Designing a minibinder against ribonuclease VapC

The surface this minibinder covers on ribonuclease VapC, from Betaproteobacteria, is mostly helical. One side offers an exposed tyrosine beside a loop leucine, and the other an alanine-rich stretch bordered by glutamine and arginine. All structures and binding outcomes here are a model's predictions, with nothing measured in an assay.

Target sequence: MTAPASIAQSPLYLLDTNIVSHMMKDGLGRAAQRGYELAQTHPQARIVTSIIVQCELLLGLRKYPSARMQQAYAAQMARLLVLPFDTAAAEAYARLRATLERQGTPMGANDLLIAAQALAIGATVVSADAAFARVPGLQVSNWLA

Starting binder, 63 residues: MKTYYILIVEHEEDGEIYVVPVMYMPPIIAKTPELREEYAEYLKERIKEYGLDVTIRIVEKKR

The two are predicted to dock like this:
């Protein structure tokens, strides 16, 4: 099947928790700079995050309260599109988890959800966590490297 | 020499101004002064949904 040549797919980058938290700590730091450079060179690229990442950030704020980090969280989450975990992500999750269990290569529960979501929407995962490299068919970029 | 813009997000409490988040303005939105101001206002309203009333300054930079 041939896709019409006039339809362009925008590259999609799904930011993992360690990337967003780095941006919260330093909004002009390495991760933010890599995102800015991407937006300059690929202006159609979309940089988003996951509801699962939001869960992890909110948990961190509850465990380690900080008014400064709460303000940084609000600013970063306000500028990012936070994607819901939908049926397509759930189907990708089941396929991925079954594959990883057959291979004996488990992932952390939240990382698995994030990877599945990225697979479902064709996104590159942006993360410093090496675990994502084990996911078949997933593009991974480390903006902290 | 490229021009870029940053957003300085300020929260005022008890007469003191706190500058916590600094961030890049997305380059596609930064093309005109009107778009830059629209984005800053949009971001201010989005941050308000998280319970914070802020002001946002746009600062032009060169590199």

The binder meets this surface mainly through its second strand, the following loop and its first helix. Each mutant makes one replacement in the working design, the best sequence so far, and is judged against it.

Problem: What does L43V do in the binder's first helix?

Solution: The calculation disfavors it. Leucine rests against target Ala78 and Arg79, while the shorter valine reaches only Arg79. A new backbone hydrogen bond from binder Tyr24 to that arginine apparently cannot compensate.

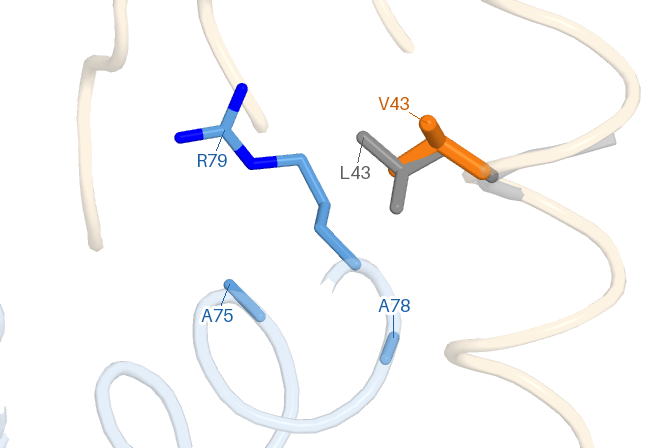
L43V near target Ala78 and Arg79, with the old side chain gray, the new one orange and target residues blue. Each close-up shows one of several predicted models, with close polar atoms joined by dashes; only those that persist from model to model count as bonds in the text.

Problem: How does Y24Q fare on the second strand?

Solution: It is a far poorer predicted binder. Tyrosine lies across target Leu28, Ala32, Gln33 and Tyr36, whereas with glutamine the model cannot place the binder reliably. A flexible amide probably cannot replace the ring's broad face.

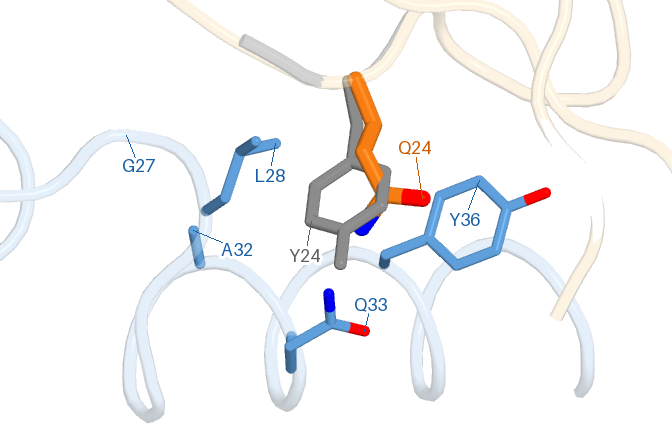
Y24Q beside target Leu28, Ala32, Gln33 and Tyr36.

Problem: What about Y24F at the same position?

Solution: This mutant is favored and becomes the working design. Phenylalanine keeps tyrosine's partners, while binder Ile47 gains target Ala78 and the strand loses contact with target Arg68 and Ala72. The site may prefer a ring with no hydroxyl to shield from water.

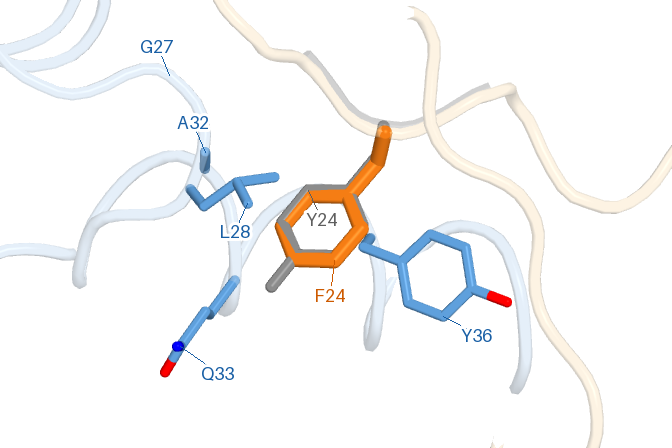
Y24F beside target Leu28, Ala32, Gln33 and Tyr36.

Problem: How does the binder's loop respond to P27M?

Solution: Predicted binding falls sharply. Proline touches target Tyr36, Ala39 and Gln40, and methionine loses Ala39. Proline's compact ring may both fit this spot and hold the loop in shape.

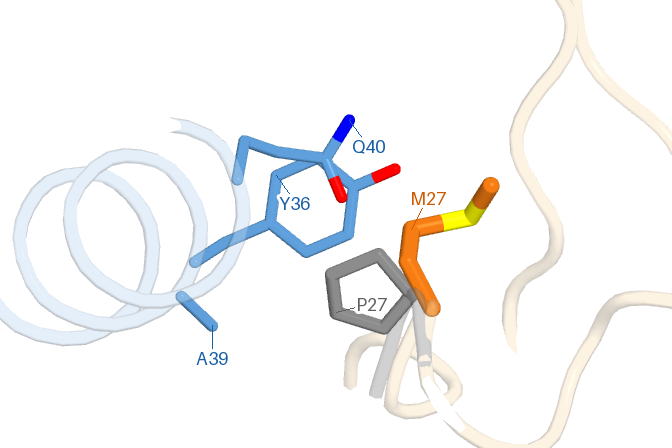
P27M with target Tyr36, Ala39 and Gln40.

Problem: What happens with a larger ring on the strand, F24W?

Solution: The result is a poorer predicted binder. Tryptophan gives up phenylalanine's packing and only grazes target Tyr36 and Arg79. Its strand neighbors lose target Leu28 and Ala75 as contacts form elsewhere, suggesting that the bulk shifts the binder.

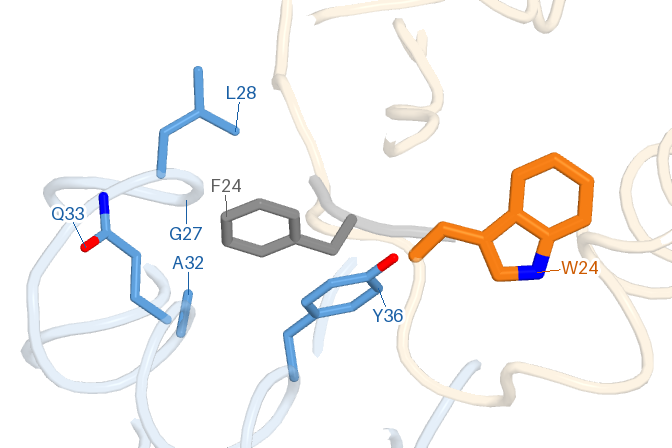
F24W near target Leu28, Ala32, Gln33 and Tyr36.

Problem: What is the effect of R46Y in the first helix?

Solution: It is strongly disfavored by the calculation. Arginine touches target Ala78 and hydrogen-bonds to its backbone. Tyrosine drops that bond and adds target Ala74 and Met77, but binder Leu43 loses target Ala78 and Arg79, and binder Ile47 loses Ala78 too. The rigid ring may disturb how the helix sits.

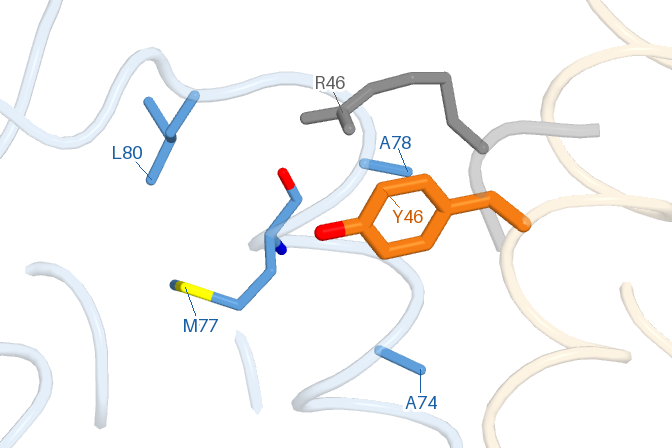
R46Y against target Ala74, Met77 and Ala78.

Problem: How does an acidic replacement, L43D, fare in that helix?

Solution: It makes a much poorer predicted binder. Like valine, aspartate keeps target Arg79 and loses Ala78. Any attraction to the arginine seems to be worth less than leucine's nonpolar fit.

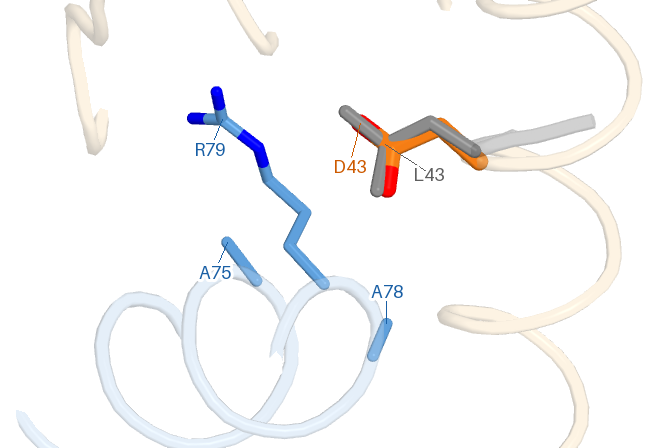
L43D near target Ala75, Ala78 and Arg79.

Problem: What does the polar replacement P27Q do in the loop?

Solution: The calculation disfavors it heavily. Glutamine retains target Tyr36 and Gln40 but misses Ala39, as methionine does. The shared result points to proline's shape more than to polarity.

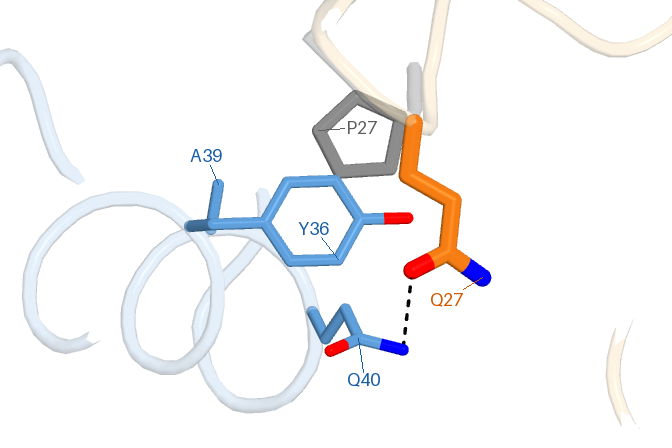
P27Q with target Tyr36, Ala39 and Gln40.

Problem: What comes of L43W, back in the helix?

Solution: Predicted binding is far poorer. Leucine's fit against target Ala78 and Arg79 gives way to a complex the model is unsure of. Tryptophan may be too bulky, though there are no dependable contacts to confirm this.

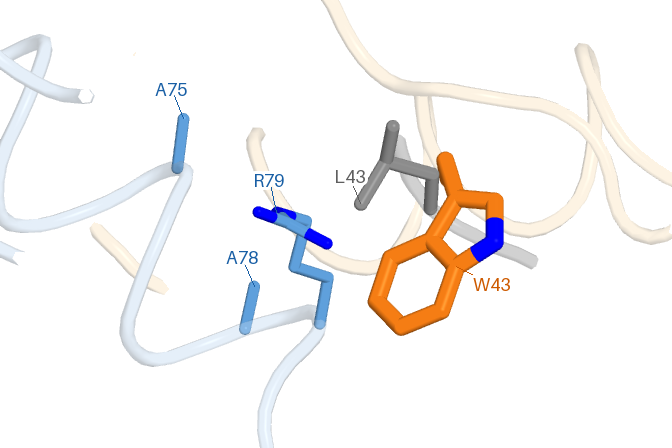
L43W near target Ala75, Ala78 and Arg79.

Problem: How does the second strand respond to P21Q?

Solution: The mutant is a better predicted binder, so P21Q joins Y24F in the working design. Proline touches only target Ala75. Glutamine adds target Gln76 and hydrogen-bonds to the backbone of target Met24 and Gly27. The gain need not come from those bonds, since removing proline also restores a backbone NH and may relax the strand.

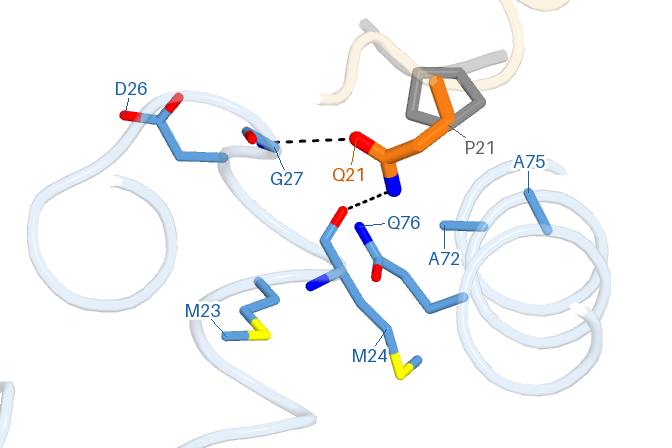
P21Q among target Met24, Gly27, Ala75 and Gln76.

Problem: What does I28K do in the loop?

Solution: The prediction is essentially unchanged, and isoleucine stays. Either side chain only brushes target Pro43, so this position probably contributes little to the interface.

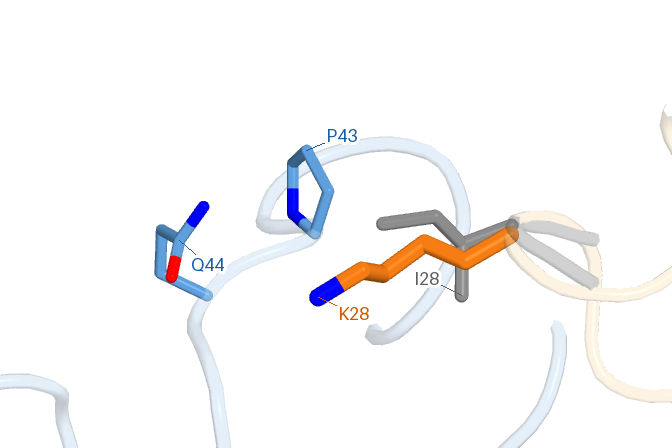
I28K near target Pro43 and Gln44.

Problem: How does M23L fare on the strand?

Solution: The calculation has no clear preference, and methionine is kept. It reaches target Ala75, Gln76 and Arg79, while leucine meets only Arg79. Binder Gln21 also loses target Gln76, so these lost contacts appear dispensable.

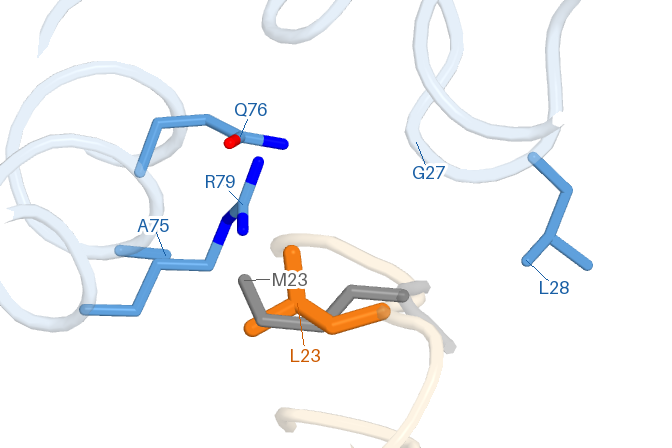
M23L beside target Ala75, Gln76 and Arg79.

Problem: What happens when Q21M makes the new glutamine a methionine?

Solution: Predicted binding holds about level, and glutamine remains. Methionine still lies against target Ala75 and Gln76 but makes none of glutamine's hydrogen bonds. The earlier gain may therefore owe more to exchanging proline for a long, flexible residue.

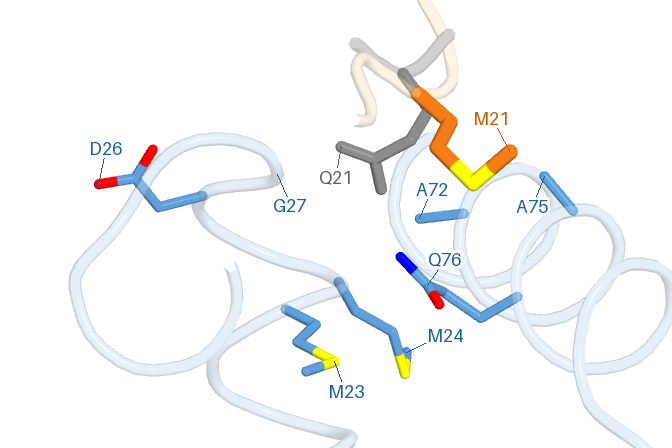
Q21M among target Met24, Gly27, Ala75 and Gln76.

Problem: What about V20L, next door on the strand?

Solution: It is disfavored by the calculation. Both residues touch target Gln71, so the contacts leave this unexplained. Valine's greater preference for strands is one possible reason.

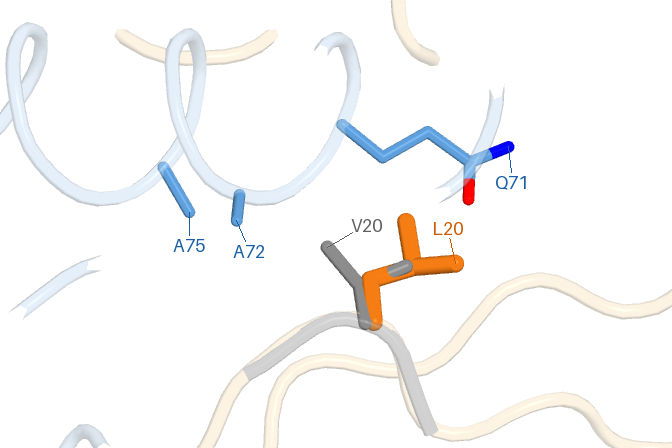
V20L near target Gln71, Ala72 and Ala75.

Problem: How does the strand take an aliphatic replacement, F24I?

Solution: A far poorer predicted binder results. Isoleucine still meets target Leu28, Ala32, Gln33 and Tyr36, so lost partners are not the explanation. A flat ring probably fits them more closely than a branched chain.

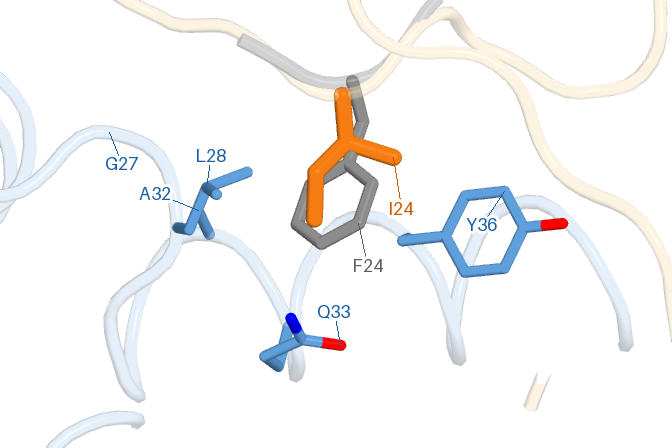
F24I beside target Leu28, Ala32, Gln33 and Tyr36.

Problem: What is the effect of V22H, midway along the strand's interface?

Solution: The calculation rates it about equal, and valine stays. Both residues lean on target Leu28. Binder Gln21 gains a hydrogen bond to the backbone of target Met23, without evident benefit.

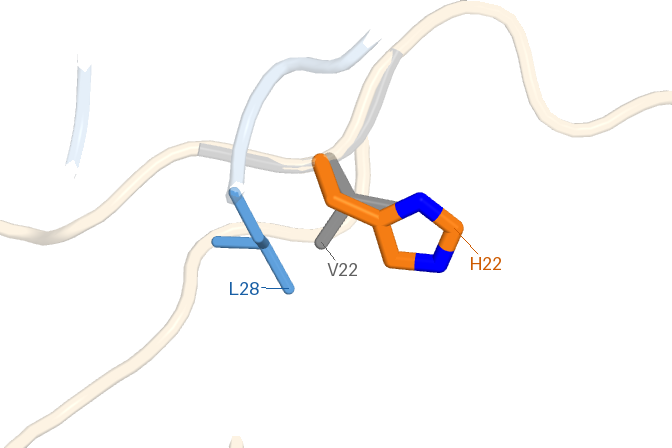
V22H against target Leu28.

Problem: How does R46K fare in the helix?

Solution: It is a comparable predicted binder, and arginine is retained. Lysine still touches target Ala78 but lacks the hydrogen bond to its backbone. A long, flexible, positive side chain seems to matter more than that bond.

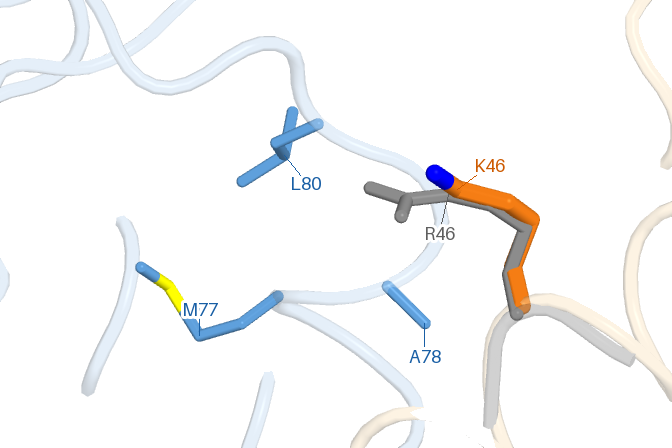
R46K near target Met77, Ala78 and Leu80.

Problem: What does F24V do on the strand?

Solution: The calculation strongly disfavors it. Valine keeps only target Tyr36, losing Leu28, Ala32 and Gln33. It is probably too short, and the wrong shape, to cover the patch under the ring.

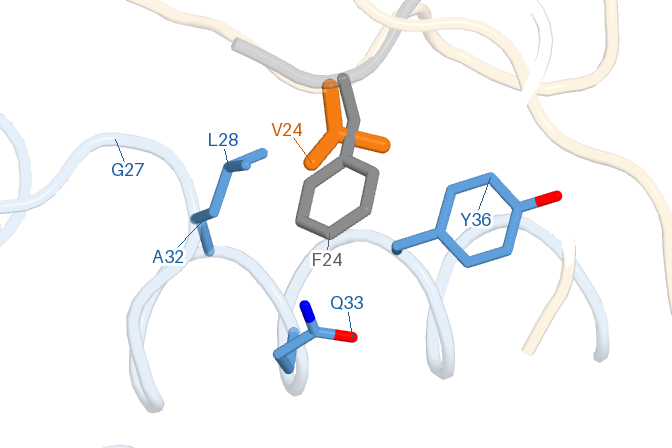
F24V beside target Leu28, Ala32, Gln33 and Tyr36.

The best design overall carries P21Q/Y24F. It is a far better predicted binder than the starting sequence, and its interface is modelled with confidence.

Final sequence: MKTYYILIVEHEEDGEIYVVQVMFMPPIIAKTPELREEYAEYLKERIKEYGLDVTIRIVEKKR

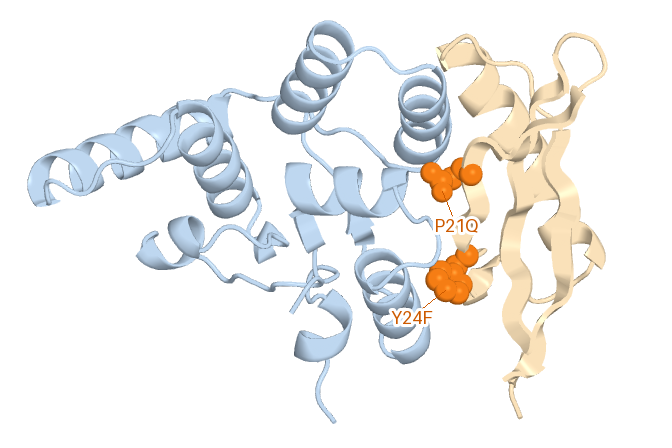
The final complex, with the target pale blue, the binder pale orange and the P21Q/Y24F side chains as orange spheres.

The predictions favor a binder with phenylalanine at position 24, spread over target Leu28, Ala32, Gln33 and Tyr36. Tyrosine comes second, tryptophan is also poorer, and the nonaromatic residues tried are much poorer. Binder Pro27, against target Tyr36, Ala39 and Gln40, and binder Leu43, against target Ala78 and Arg79, also appear to carry the interface, since every replacement tried at either is disfavored.

Around these anchors, the calculation prefers valine to leucine at binder position 20, glutamine or methionine to proline at 21, and arginine or lysine to tyrosine at 46. Binder positions 22, 23 and 28 each tolerate the one alternative tried. The changes to avoid are long, flexible side chains at 27, a shorter, acidic or much bulkier residue at 43, and loss of the ring at 24. On this surface, the predictions seem to reward closely fitting nonpolar shapes more than extra hydrogen bonds.